Fitting a nanobody to a helical, acidic site on a phage protein

A site that mixes greasy and charged groups asks a binder to cover the first without stranding the second away from water. On this target, a phage protein from Bacillales, helices present leucine, isoleucine and aromatic rings among glutamates and other polar residues, and then give way to a very acidic tail.

The target sequence is: MTMTNFKQKDFTSKGGKAYKFQFPGMRAASQISDRTKNKHGIPQEEKLGDEMMKHVIVQPKLSWDSFGDNKKEFNEVITAAYHFLEGVDEDEDEGEENGNDQ

The starting nanobody is: QVQLVESGGGLVQAGGSLKVSCAASGRNLFSFYVAWFRQAPGKEREFVSGIRMFDDTHYADSVKGRFTISRDNTKNTVSLQMDSLKPEDTAVYYCAARRNPRYPIKRPEEADYWGQGTQVTVSS

The predicted pose of the binder on its target:
């Protein structure tokens, strides 16, 4: 474990709810990638959702029940967390709000 | 980068069905917002349908109930099944993708990648 801060990102959904993402470390990110795929290497959406809530979205604490029936909020938040985890180069798409902290 | 290639267009009679597919190379479309747009002669490109993870699908009102968008992560494809086709569905159908799936593609300028299109012609 290094002393350097792992990258964090503040994310606000269209519904106005705030979340914080944290990069979990290179080894953890690799293990997450492995766990989200079946034995044929095909992404499994349920596993991805579980991994994002457990290991990438650090605030608030989430579970499958946290979203109720709000599929749009769930989808927005989980996909944003996944995008952050995959390290899409410099988060090119997040500059339109005041969150340009890079 | 991502390259998008549409296929499956053709000529079909009104009331018929057709399936168009968008195949991607470079990255898996699983993590993108992927949309179909169409452009009829003399008209602007218009949104038809979109999809992202967890079966979050969207449809223009004019195609609801007739068109079904789907994704196959194994083939890295997004497909549009078009049933009950009408002459007014005649258009070039384009696949579009946006890297940040937080943001749907509702207008053409919001897409990061475009395919070259596939012609769908519905005869009466």
């Amino acid at each position: 474990m290094t002393m350097t801060n792992f990258k964090q990102k503040d994310f606000t959904s269209k519904g106005g709810k705030a979340y914080k993402f944290q990069f979990p470390g290179m080894r953890a990110a690799s293990q997450i990638s492995d766990r989200t795929k079946n034995k044929h290497g095909i992404p499994q959406e349920e596993k991805l959702g579980d991994e994002m809530m457990k290991h990438v979205i650090v605030q608030p604490k989430l579970s499958w029940d946290s979203f109720g029936d709000n599929k749009k909020e769930f989808n927005e938040v989980i996909t944003a967390a996944y995008h952050f985890l995959e390290g899409v180069d410099e988060d090119e798409d997040e500059g339109e709000e005041n969150g340009n902290d890079q | 980068q991502v390259q998008l290639v549409e296929s499956g267009g053709g000529l079909v009679q009104a009331g018929g069905s057709l399936k168009v597919s968008c195949a991607a190379s470079g990255r898996n479309l699983f993590s993108f917002y992927v949309a179909w747009f169409r452009q009829a002669p003399g008209k602007e490109r218009e949104f038809v349908s979109g999809i992202r993870m967890f079966d979050d699908t969207h449809y223009a009102d004019s195609v609801k109930g007739r068109f079904t968008i789907s994704r196959d992560n194994t083939k890295n494809t997004v497909s549009l099944q078009m049933d009950s086709l009408k002459p007014e569905d005649t258009a070039v159908y384009y696949c579009a993708a946006r890297r940040n799936p937080r943001y749907p593609i509702k207008r053409p300028e919001e897409a990061d990648y475009w395919g070259q299109g596939t012609q769908v012609t519905v005869s009466s």

All structures here are computed, and every verdict on binding comes from a prediction about the interface, not from a measurement. Residues are numbered sequentially along each chain, with no antibody numbering scheme. Mutations are always in the binder, and each mutant is made from, and compared with, the best design so far.

In the starting model, CDR1 lies against the target's P43, E45, L48 and Y82, CDR2 meets the helix running through F74 to T79, and CDR3 reaches F11, H83 and the tail. The binder's framework residue R71 forms a salt bridge with the target's E45.

The first mutant, R99S, replaces a CDR3 arginine that pairs with the target's E92. It is predicted to bind about as well as the start, which stays in place. The serine makes a backbone hydrogen bond to the target's H83. Either this offsets the lost salt bridge, or an exposed ion pair was worth little.

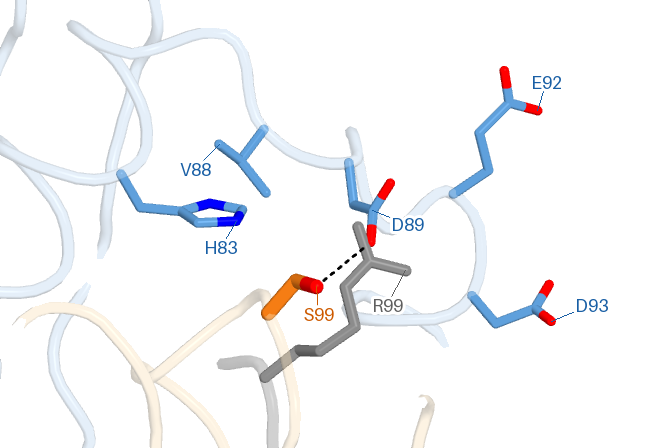
R99S near the target's H83, V88 and E92, with the old side chain in gray, the new one in orange and target residues in blue. Only one of the repeated predictions is pictured each time, with dashes for its possible hydrogen bonds; only those that persist from model to model count as bonds in the text.

M53K alters a CDR2 methionine that rests on the target's L48 and T79 and bonds through its backbone to N75. The mutant is expected to be a weaker binder and is dropped. Its placement is too uncertain to read contacts from, but a charged amine is plausibly a poor partner for a leucine surface.

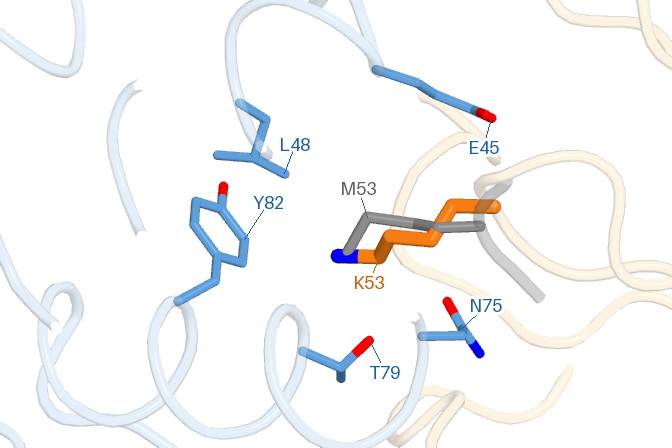
M53K with the target's L48, N75 and T79.

F30W enlarges the CDR1 ring that lies against the target's P43, E45, L48 and Y82. Predicted binding is essentially unchanged, and the mutation is not kept. Tryptophan retains these neighbours except for E45, suggesting that the patch has room for a larger ring but does not reward it.

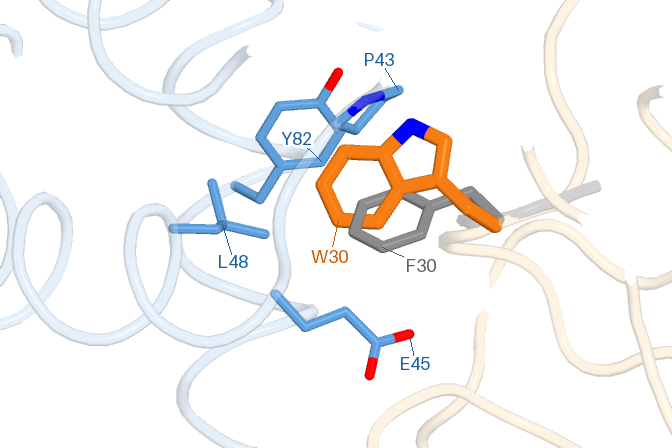
F30W among the target's P43, E45, L48 and Y82.

F30Y+M53I changes both of these binder residues, which share the target's L48 as a neighbour. This mutant is predicted to bind worse, so the start remains the best design so far. No reliable pose emerges. The added hydroxyl or the branched isoleucine could be disturbing the nonpolar contact, and the two cannot be separated.

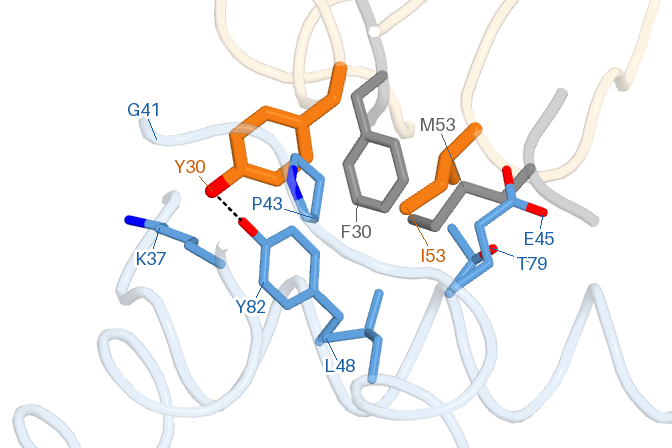
F30Y and M53I with the target's P43, L48, T79 and Y82.

P101S+E110Y replaces a CDR3 proline lying on the target's T79 and H83, along with a glutamate that has no steady partner. The result is expected to be a much stronger binder, and both mutations are carried forward. The pose shifts: S101 hydrogen bonds to the target's H83 through backbone and side chain, Y110 grazes the tail around D93 to E97, and the binder's R99 and N100 settle on the target's V88. A few contacts go, including that of the binder's F30 with the target's L48. Serine offers hydrogen-bond donors that proline lacks, while tyrosine removes a negative charge near an acidic tail. Either or both may explain the gain.

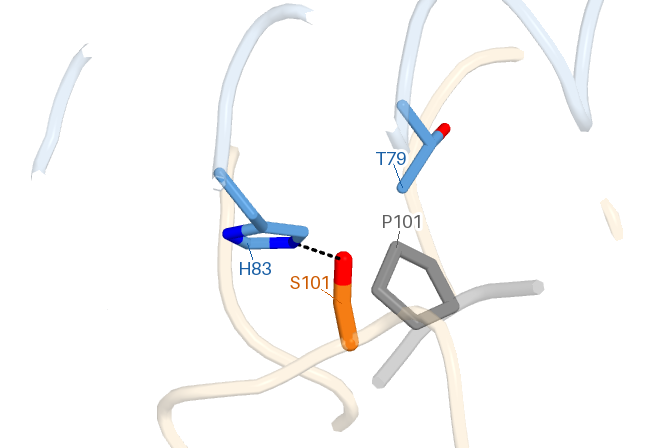
P101S beside the target's T79 and H83.

In F54L+Y103I, the CDR2 phenylalanine being replaced sits among the target's E45, F74, N75 and I78, with a backbone hydrogen bond to E45, and the CDR3 tyrosine lies on the target's E94 and N98. Binding is predicted to be far worse, and the pair is discarded. L54 loses I78 and trades the bond to E45 for one to the target's K71, while I103 only brushes E92. The smaller side chains probably cover less surface, though either could dominate the loss.

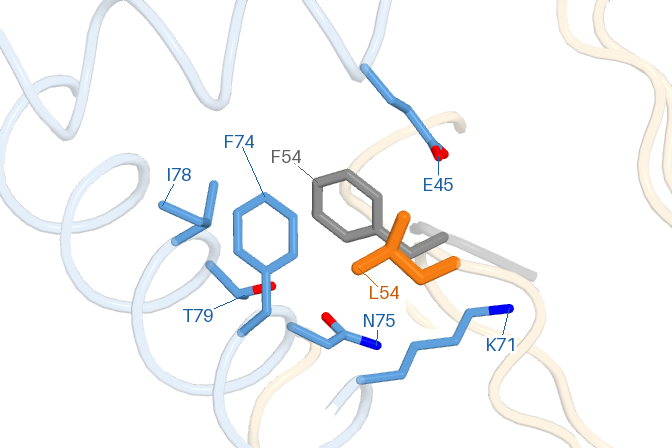
F54L with the target's E45, K71, F74, N75 and I78.

S31T+F54N changes the same phenylalanine together with a CDR1 serine that touches the target's Y82. This design is expected to be a much weaker binder and is set aside. It has no dependable pose. A small polar amide seems ill suited to the target's F74 and I78, but the threonine may contribute too.

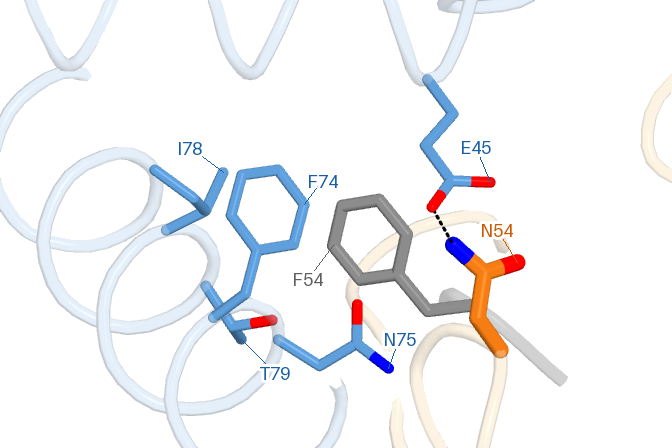
F54N with the target's E45, F74, N75 and I78.

S31Q+Y110W enlarges both the serine beside the target's Y82 and the tyrosine that skims the tail. The mutant is predicted to bind far worse and is not retained. Q31 adds a hydrogen bond to the target's Y82 and W110 rests on G95, while the binder's R99 leaves the target's V88. These contacts do not readily explain so large a loss, and they show that an extra hydrogen bond need not mean a better design.

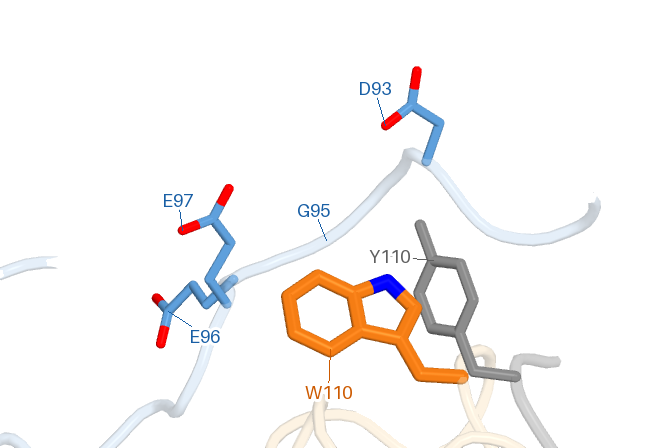
Y110W beside the target's D93, G95, E96 and E97.

S101I+R102L replaces the serine bonded to the target's H83 and an arginine that by now lies against the target's F11 and A80. The outcome is expected to be a weaker binder, so neither mutation is adopted. I101 touches the target's T79 and H83 without hydrogen bonding, L102 meets A80 and H83, and the binder's R99 again leaves V88. Losing the serine's bonds is a plausible cause, although this pair alone cannot establish it.

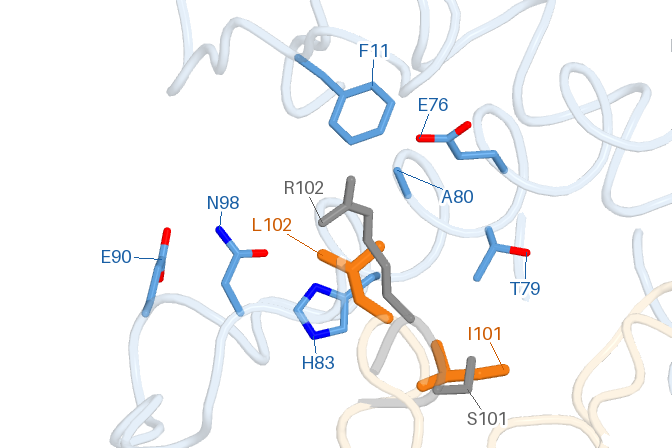
S101I and R102L with the target's F11, T79, A80 and H83.

R107K+Y110F makes conservative changes to two CDR3 residues with only light contacts, the arginine to the target's E97 and the tyrosine to the surrounding tail. It is predicted to bind worse and is dropped. K107 grazes the target's N98, and F110 finds no steady partner. Further away, the binder's S101 loses its bonds to the target's H83 and the binder's N100 leaves V88, so the effect may travel through the loop.

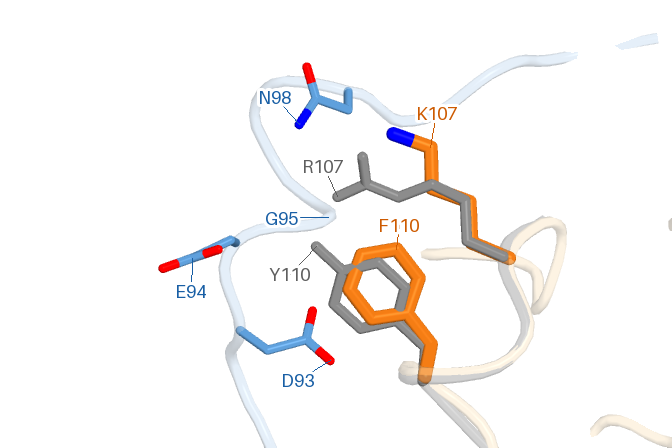
R107K and Y110F near the target's D93, E94, G95 and N98, with the old binder laid onto the new pose.

F54L+R99I removes the ring beside the target's F74 and I78 and the arginine resting on its V88. This combination is expected to be a far weaker binder and is also discarded. The model cannot place it with confidence. Every mutant lacking F54 has fared very poorly, which points to the ring, although each carries a second mutation.

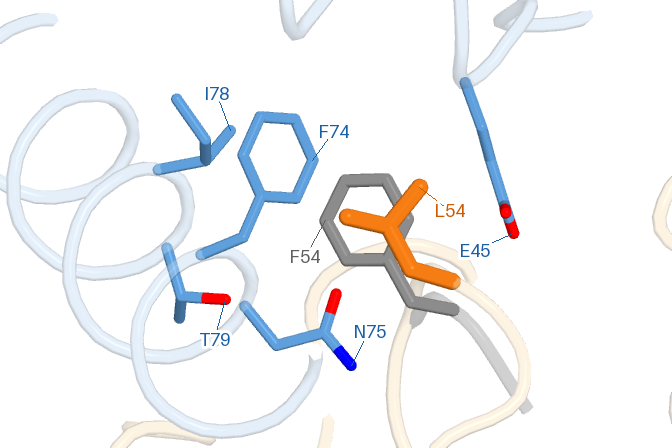
F54L among the target's E45, F74, N75 and I78.

R107Q changes only the arginine that brushes the target's E97. The mutant is predicted to bind worse, leaving the best design so far unchanged. Glutamine just reaches the target's N100, the pose shifts, and CDR3 again loses its hydrogen bonds to the target's H83 and a contact with V88. Since the lysine mutant keeps the charge and shows the same losses, arginine's shape or bonding may help to position the loop, although that mutant also carries Y110F.

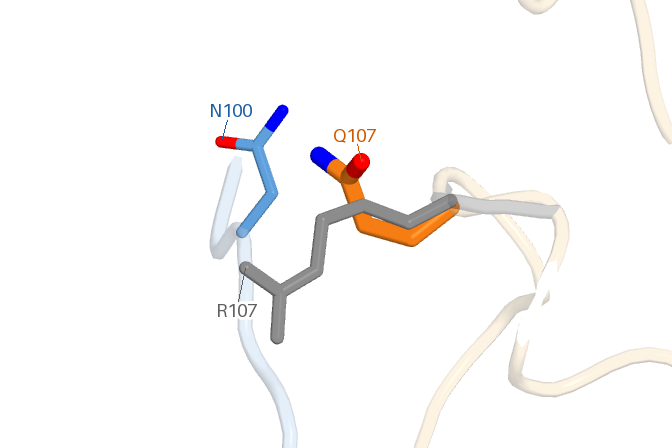
R107Q near the target's N100, with the old binder laid onto the new pose.

R98M+S101T alters an arginine in light contact with the target's D93 and the serine bonded to its H83. A weaker binder is expected, and the pair is not kept. In a shifted pose, M98 has no steady contact and T101 lies on the target's T79 without bonding to H83. A hydroxyl alone is apparently not enough here: threonine's methyl may spoil the geometry, or the loss of R98 may move the loop.

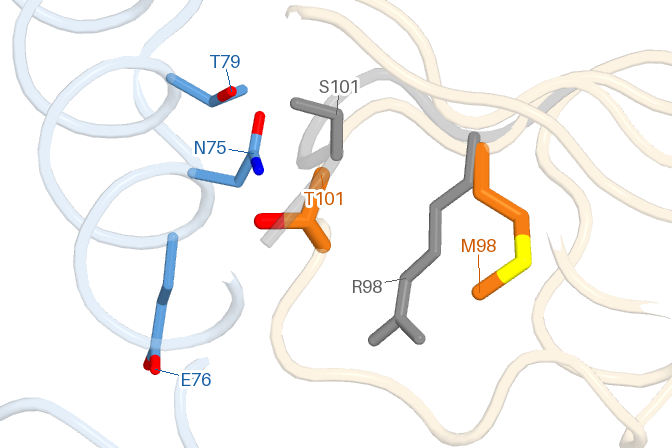
R98M and S101T with the target's N75, E76 and T79, the old binder being laid onto the new pose.

R102L, on its own, replaces the arginine lying on the target's F11 and A80. It is predicted to bind better and joins the best design so far. Leucine settles against the target's E76, T79 and A80, where a compact nonpolar group probably suits the helix surface better than a long charged one. The result also implicates S101I in the earlier loss with S101I+R102L.

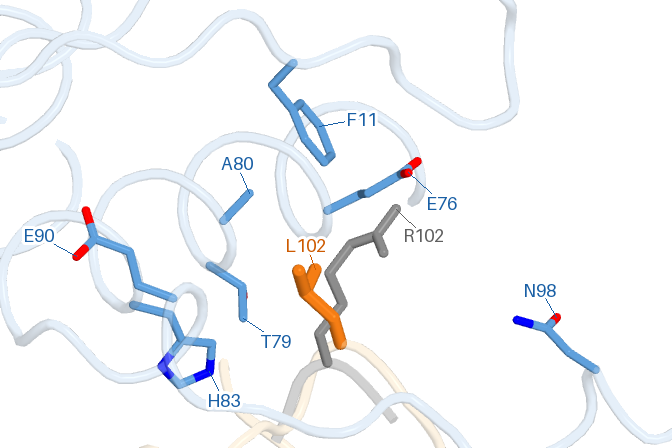
R102L with the target's F11, E76, T79 and A80.

F30L+Y110N removes two aromatic rings, the first now on the target's P43 and Y82 and the second on its G95 and E96. The mutant is expected to be a much weaker binder and is dropped. L30 touches the target's P43 and E45 but not Y82, N110 only skims D93 and E96, and the binder's R99 comes off V88. Lost ring packing at either position could be responsible.

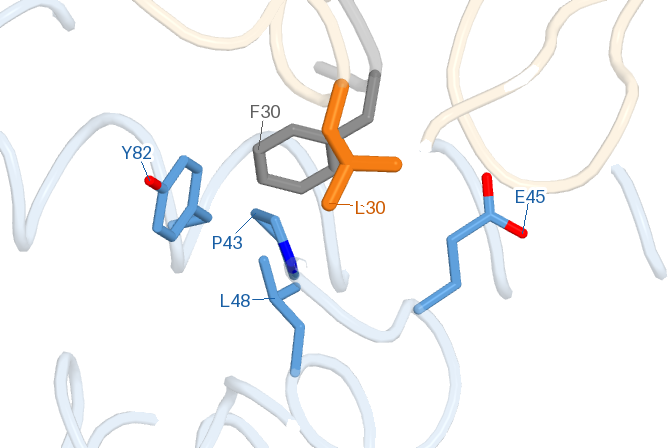
F30L among the target's P43, E45, L48 and Y82.

S31G+R99Q changes the serine against the target's Y82 and the arginine against its V88. It is predicted to bind far worse and is not carried forward. Both new residues make only glancing contacts, and the binder's F30 slips from the target's Y82 toward E45 and L48. Glycine may loosen CDR1, or R99 may matter more in this pose than it did at the start.

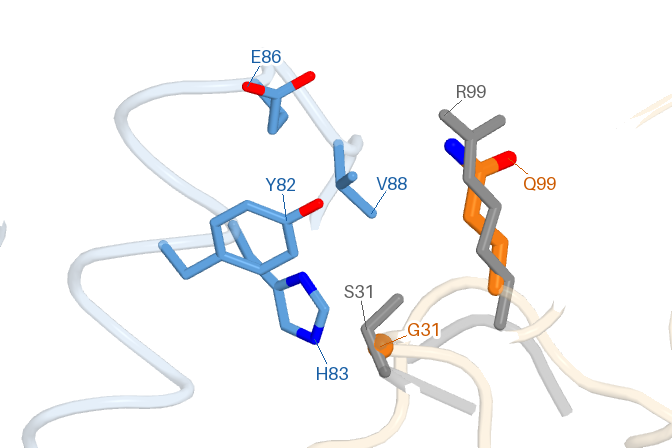
S31G and R99Q with the target's Y82, H83, E86 and V88.

D56E+K106T lengthens a CDR2 aspartate that just reaches the target's N75 and replaces a CDR3 lysine lying on its E97. This mutant is expected to be a stronger binder, and both mutations are kept. E56 hydrogen bonds to the target's N75, plausibly thanks to its extra methylene, while T106 has no steady contact. The binder's M53 gains a contact with the target's E45, though the binder's D112 now sits near the like charge of the target's E92. The new bond is an attractive explanation, but neither mutation is tested alone.

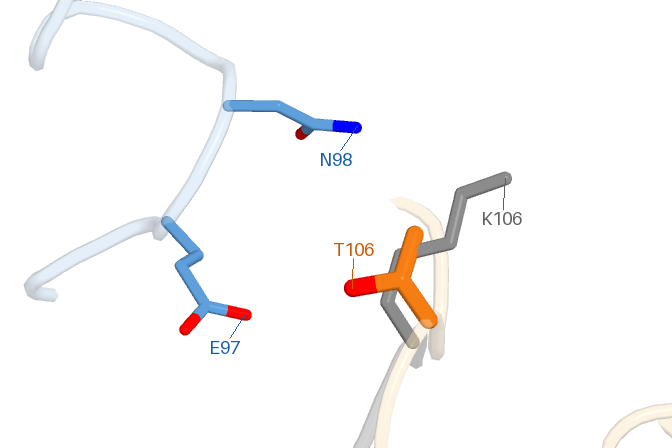
K106T beside the target's E97 and N98.

The best design overall thus carries D56E+P101S+R102L+K106T+E110Y. It has a confidently modelled interface and is predicted to bind far better than the start.

Its sequence is: QVQLVESGGGLVQAGGSLKVSCAASGRNLFSFYVAWFRQAPGKEREFVSGIRMFDETHYADSVKGRFTISRDNTKNTVSLQMDSLKPEDTAVYYCAARRNSLYPITRPEYADYWGQGTQVTVSS

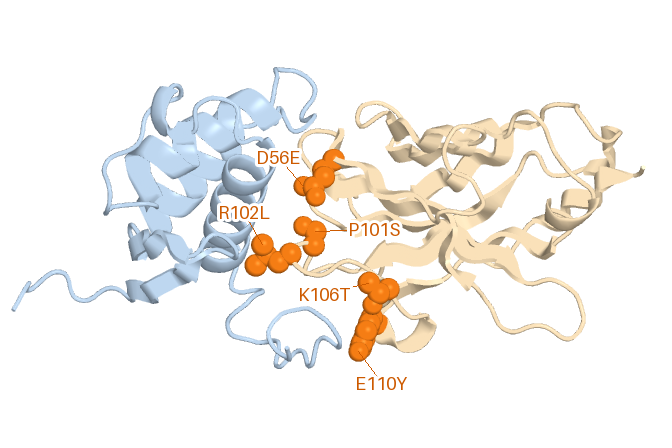
The whole final complex, with the target in pale blue, the binder in pale orange and the side chains that differ from the start as orange spheres.

The predictions favor a binder that covers the target's helices with nonpolar side chains and places hydrogen bonds precisely beside them. In the binder, that means an aromatic ring at 30 against the target's P43 and Y82, methionine at 53 over L48 and T79, phenylalanine at 54 against F74 and I78, and leucine at 102 on T79 and A80. The polar partners are serine at 101 for the target's H83, glutamate at 56 for N75 and the untested R71 for E45. The predictions also favor keeping the binder's S31, R99, R107 and Y110, although among these only R107 has a loss traced to it alone.

They argue against lysine at 53 and branched residues at 101 and, on the evidence of paired mutations, against giving up the rings at 30 and 54. Positive charge is no general answer to this acidic target, since the favored design sheds an arginine and a lysine. What seems to matter more is avoiding CDR3 changes that pull the loop away from the target's H83 and V88.